Designing a minibinder against an SMI1/KNR4 family protein

The target is an SMI1/KNR4 family protein from Gammaproteobacteria.

Target sequence: MNFEEFSKLIAEKKRSNPIWFQLEGDAPSSKEEIYQLEANIDAQLPDEYRQFVTKFGSGYFAFSAVYSPNPDSNFPLEKTNFNNQGIRKNYIIFSENGSGDHYGFQVSEKKCSSGVFFWDHELEEWHRTEYSNLFAFLASTALNNNE

Starting binder sequence: MSDSLFERVRRFLERRDLDGPFDPDATSPDDFIEAFLRVLDDIEAANGGSNTDTDVARSKLALLRDNAASLSPEDVLDVLLIAIQLIARAKHRR

Every structure and binding effect described here is predicted by computation, not measured.

Is the Q85E, R89S variant a weaker or stronger partner for the target?

Prediction: Much weaker, it appears. In helix 4 of the starting binder, Gln85 rests against target Phe63, while Arg89 lies against target Phe75 and forms a salt bridge with target Glu96. The variant has no reliably modelled placement. Removing a positive charge and adding a negative one near an acidic residue is a plausible cause, though the two effects cannot be separated. The starting sequence remains the working design.

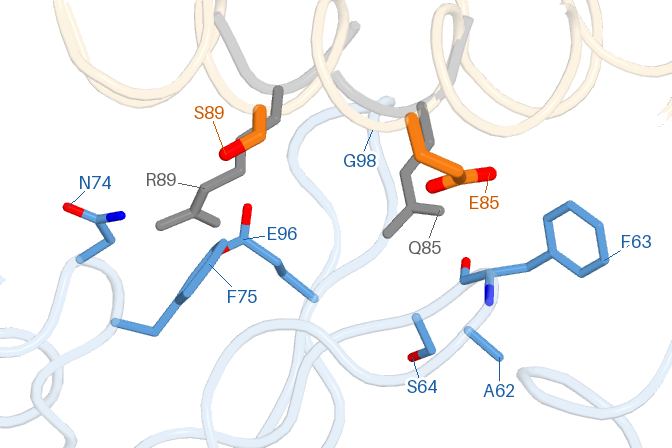
Q85E and R89S near target Phe63, Phe75 and Glu96, with old side chains in gray, new ones in orange and target residues in blue. Here and below, any dashes link polar atoms that lie close in one sampled model; the text goes by what most predictions agree on, which may be fewer bonds.

If R8T and R16S were adopted, would they be worth keeping for binding purposes?

Prediction: No, modelled binding declines, and both are dropped. In binder helix 1, Arg8 hydrogen-bonds to the backbone of target Asn145, whereas the shorter threonine makes no lasting contact. Binder residue 16 only grazes the target loop around Ser99, as arginine or serine. The lost bond may explain the decline, but neither substitution is tested alone.

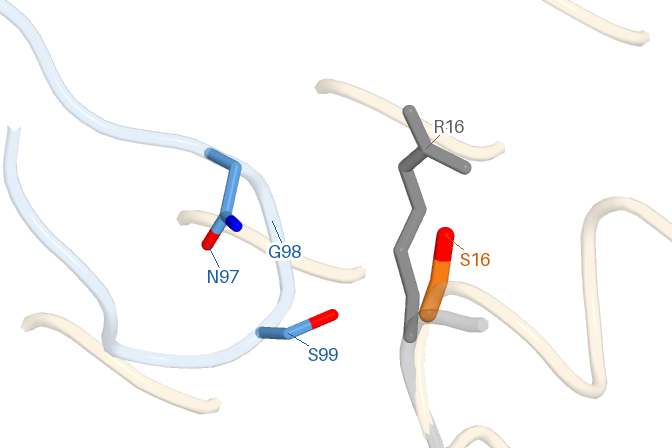
R16S beside target Asn97, Gly98 and Ser99.

Gain, loss or no change from I82L?

Prediction: Gain. In binder helix 4, both isoleucine and leucine sit against the hydrophobic target residues Ile19, Leu23 and Phe63. The unchanged partners do not explain the gain, though leucine, which branches farther from the backbone, may fit them more comfortably. I82L joins the working design.

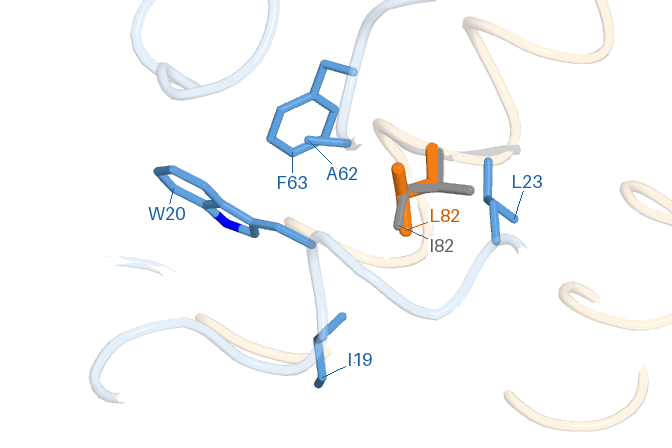
I82L with target Ile19, Trp20, Leu23 and Phe63.

Do R16Q and H92Y disrupt the binder's association with the target?

Prediction: Yes, computed association weakens. Binder residue 16 loses its glancing contact with target Gly98 and Ser99. In binder helix 4, Tyr92 covers target Gly98, Ser99 and Gly100 as histidine does, but lacks its hydrogen bond to the Gly98 backbone. The binder also shifts, breaking the bond from its Asp53 to target Tyr60. Either substitution could be responsible, and the pair is set aside.

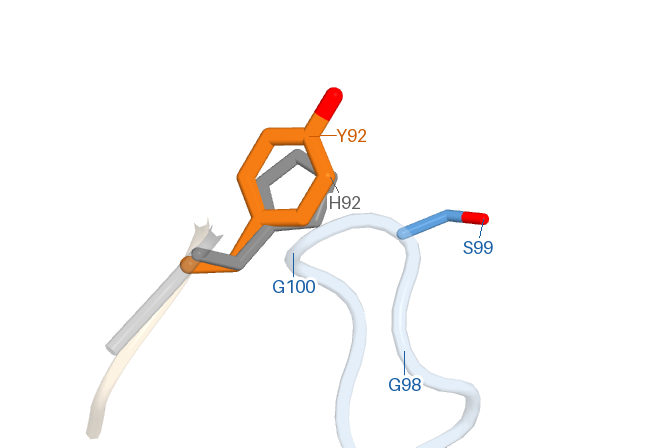
H92Y beside target Gly98, Ser99 and Gly100.

Is the V56I variant a weaker or stronger partner for the target?

Prediction: Stronger, it appears. Val56, in binder helix 3, scarcely reaches target Leu23 and Tyr60. Isoleucine, one carbon larger, settles against Tyr60, probably filling a gap. Binder helix 1 also gains contacts, including Phe12 with target Phe63 and Arg16 with the backbone of target Thr141, although binder Lys60 loses some packing. V56I is kept.

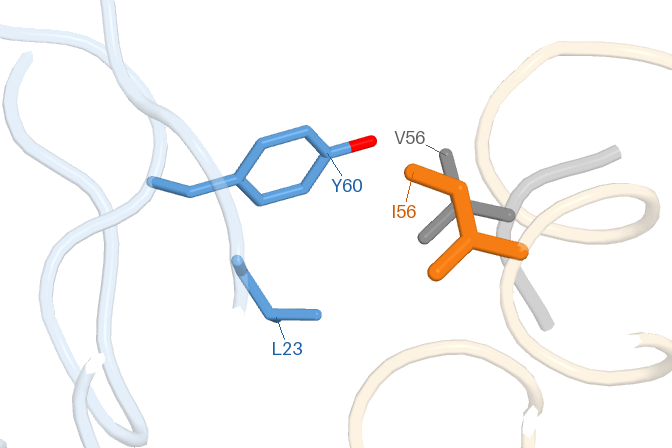
V56I with target Leu23 and Tyr60.

If L86A and A88V were adopted, would they be worth keeping?

Prediction: Yes, modelled binding improves. In binder helix 4, Ala86 gives up the leucine's contacts with target Leu23 and Tyr60, while Val88 reaches target Ser99 as well as the Gly98 that alanine touches. Binder Ile56 now meets Leu23, perhaps compensating for the missing leucine, and binder Arg16 and Leu18 engage target Asn97. The credit cannot be divided, and both substitutions enter the working design.

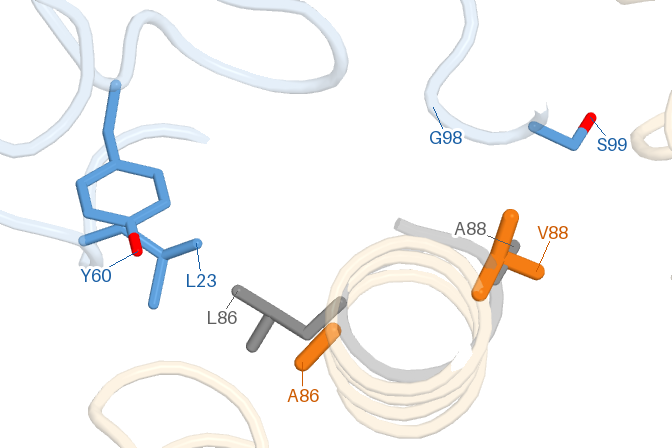
L86A and A88V with target Leu23, Tyr60, Gly98 and Ser99.

Gain, loss or no change from R16H with R93E?

Prediction: Loss. By now binder Arg16 hydrogen-bonds to target Asn97, Thr141, Asn144 and Asn146; histidine trades this network for a bond to target Ser99. In binder helix 4, Arg93 bonds to the backbone of target Asn74 and leans on target Phe75, while glutamate holds neither. Both arginines seem useful as long hydrogen-bond donors, so either loss could matter. The working design is unchanged.

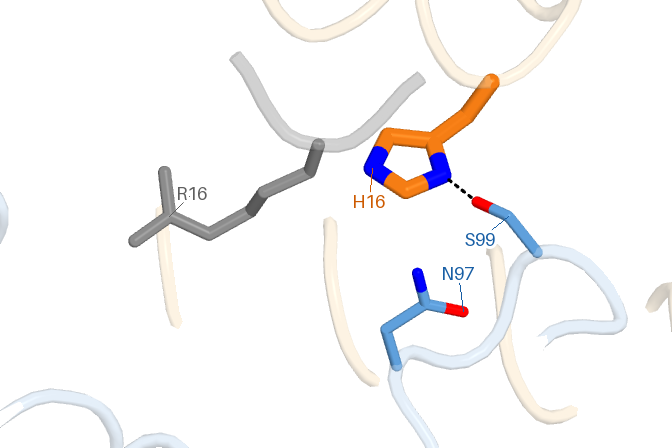
R16H near target Asn97 and Ser99, with the old binder laid onto the new pose.

Does L18A disrupt the binder's association with the target?

Prediction: Yes, severely, and no dependable complex emerges. Leu18 lies in the binder loop after helix 1 and rests against target Asn97. Alanine is probably too short to keep that contact, and it may also give less support to the loop beside binder Arg16. Leu18 stays.

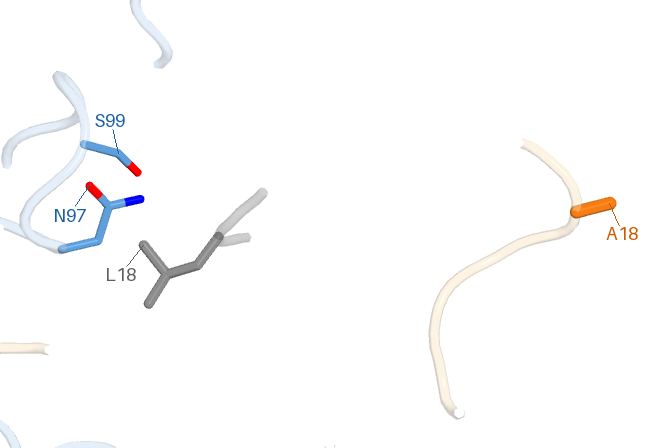
L18A near target Asn97 and Ser99, with the variant laid onto the earlier design's pose.

Is the L82R, V88I variant a weaker or stronger partner for the target?

Prediction: Far weaker, it appears, with no trustworthy bound arrangement. Arginine at binder position 82 would bring a charge into the hydrophobic patch of target Ile19, Leu23 and Phe63, where leucine sits. That is the likelier cause, although isoleucine at binder position 88 could also crowd target Gly98 and Ser99. Neither is kept.

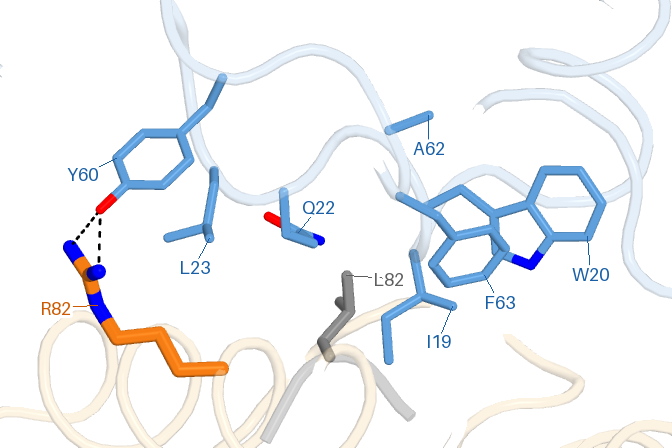
L82R with surrounding target residues, including Ile19, Leu23 and Phe63.

If Q85L and H92Y were adopted, would they be worth keeping?

Prediction: Yes, computed binding improves. Binder Leu85 gives up the glutamine's hydrogen bond to the backbone of target Phe63 but still lies against that residue, whose ring should suit a nonpolar neighbour. Binder Tyr92 spans target Gly98, Ser99 and Gly100, whereas histidine in the working design misses Gly100. Binder Arg11 also gains a salt bridge with target Glu147. H92Y has now appeared in both a losing and a winning pair, so its own effect is uncertain. Both substitutions are carried forward.

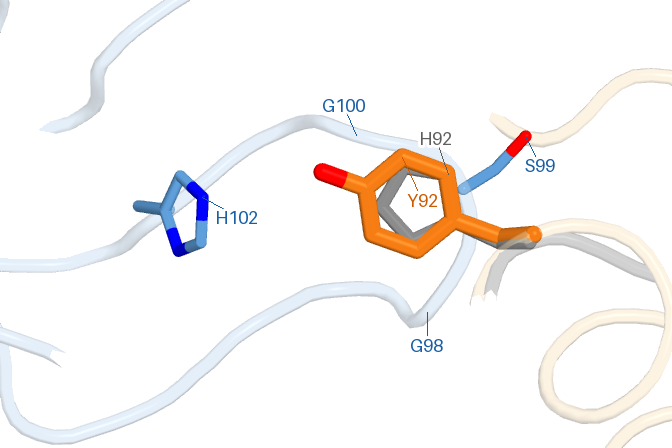
H92Y with target Gly98, Ser99, Gly100 and His102.

Gain, loss or no change from R16Q alone?

Prediction: A large loss, and the binder can no longer be placed with confidence. Its Arg16 bonds through its own backbone to target Asn97 and also reaches target Thr141, Asn144 and Asn146. Glutamine can donate hydrogen bonds, but it is shorter and uncharged and, like histidine, probably cannot span this network. Arg16 is retained.

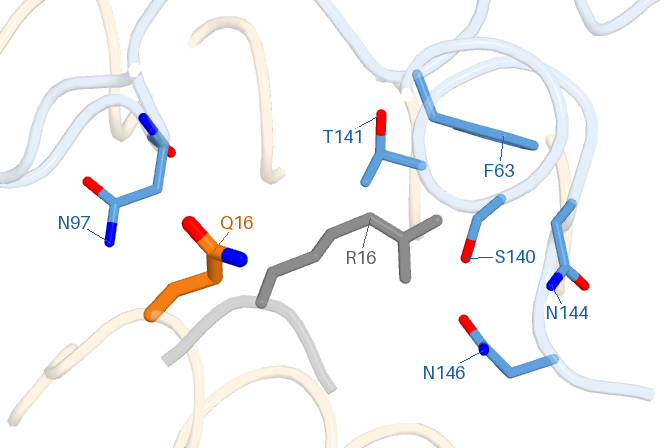
R16Q near target Asn97, Thr141, Asn144 and Asn146, with the variant laid onto the earlier design's pose.

Do D75Q and L81S disrupt the binder's association with the target?

Prediction: Yes, modelled association is much weaker. In binder helix 4, residue 75 touches target Ile19 before and after. Ser81 still meets target Phe63 and adds a hydrogen bond to target Asn145, but offers far less nonpolar surface than leucine. The binder shifts, and its Arg8 and Arg11 lose bonds to target Glu147 and Asn146, respectively. The pair is discarded.

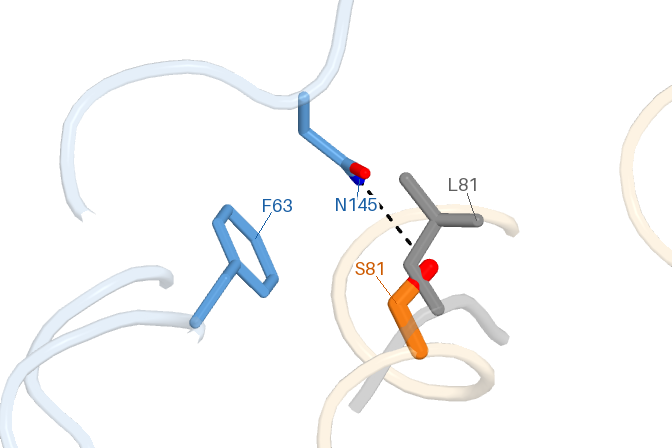
L81S, from the D75Q, L81S variant, with target Phe63 and Asn145.

Is the L71Y, V76T variant a weaker or stronger partner for the target?

Prediction: Apparently neither. Binder residue 71, in a loop, and residue 76, in helix 4, make no sustained contact with the target in either form, which probably explains why the changes are tolerated. The working design stays as it is.

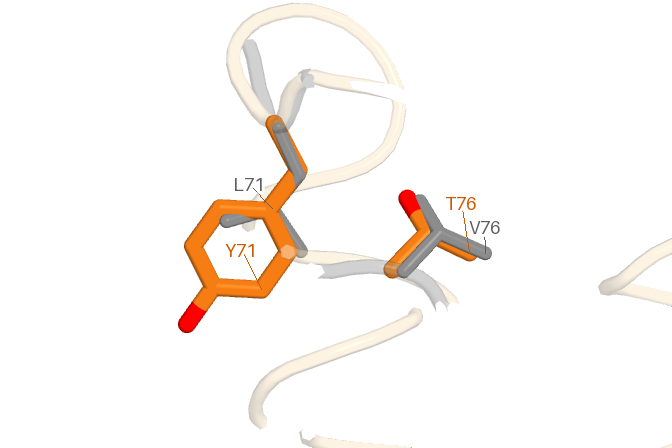
L71Y and V76T, with no target residue close enough to be drawn.

If L81S and K91A were adopted, would they be worth keeping?

Prediction: No, computed binding falls sharply. Binder residue 91, in helix 4, has no stable target contact as lysine or alanine. Binder Ser81 again touches target Phe63 and bonds to Asn145, and binder Arg8 and Arg11 again lose bonds to the target's tail. Both large losses share L81S, suggesting that a new hydrogen bond cannot replace the leucine's hydrophobic bulk. Neither substitution is adopted.

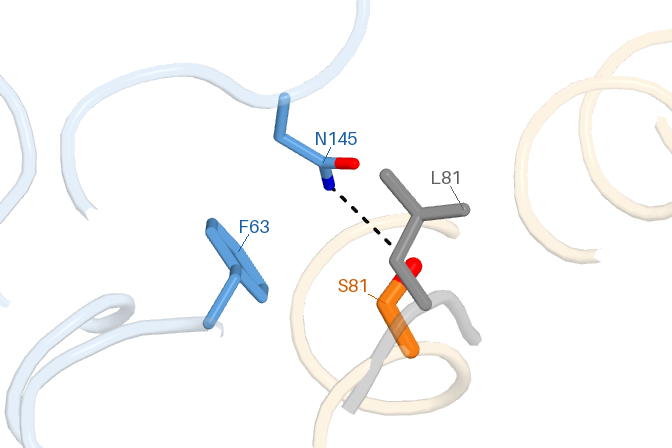
L81S, from the L81S, K91A variant, with target Phe63 and Asn145.

Gain, loss or no change from V88G?

Prediction: Loss. Binder Val88 fits against target Gly98 and Ser99, whereas glycine only brushes Gly98. Binder Arg11 also loses its salt bridge to target Glu147. Removing the side chain probably costs packing, and glycine may loosen helix 4 as well. Val88 stays.

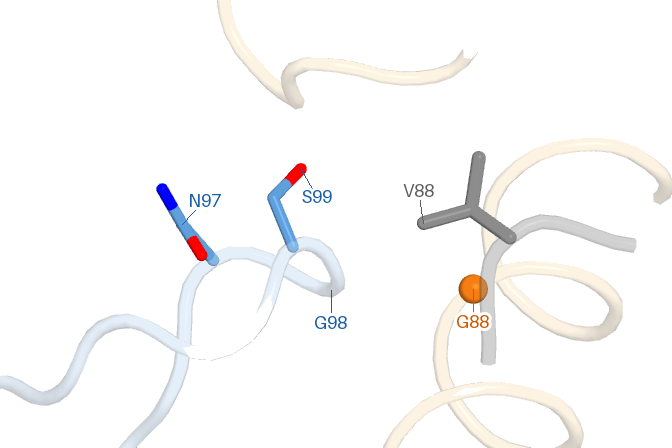
V88G beside target Asn97, Gly98 and Ser99.

The best design overall carries V56I, I82L, Q85L, L86A, A88V and H92Y. Its interface is confidently modelled, and it is predicted to bind far better than the starting binder.

Final sequence: MSDSLFERVRRFLERRDLDGPFDPDATSPDDFIEAFLRVLDDIEAANGGSNTDTDIARSKLALLRDNAASLSPEDVLDVLLLAILAIVRAKYRR

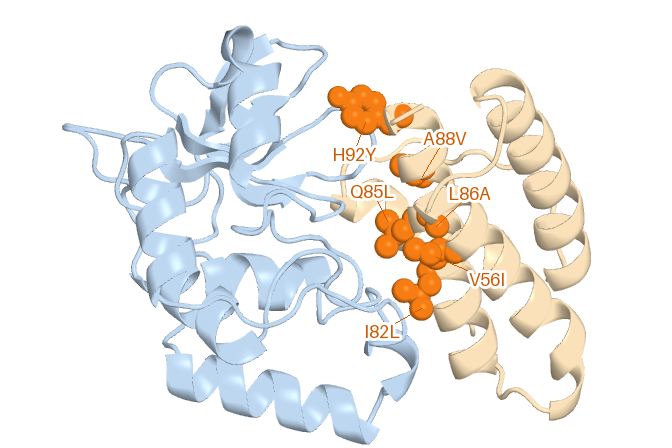
The whole final complex, with the target in pale blue, the binder in pale orange and side chains that differ from the start as orange spheres.

The predictions favor a hydrophobic centre on the binder: Leu81, Leu82 and Leu85 around target Phe63, with Leu82 also meeting target Ile19 and Leu23, and Ile56 against target Leu23 and Tyr60. Along the target loop from Asn97 to Gly100, they favor side chains large enough to make contact, namely binder Leu18, Val88 and, less certainly, Tyr92. At the edges they favor arginine, most clearly binder Arg16 for its hydrogen bonds near the target's C-terminus, and probably also Arg8 and Arg11 by target Glu147, Arg89 by target Tyr60 and Ser64, and Arg93 by target Asn74 and Phe75.

The predictions argue against shortening binder residues 16, 18 or 88. On the evidence of paired substitutions, they also argue against a small polar residue at position 81 and against charge at positions 82 or 85, where the target presents a nonpolar surface.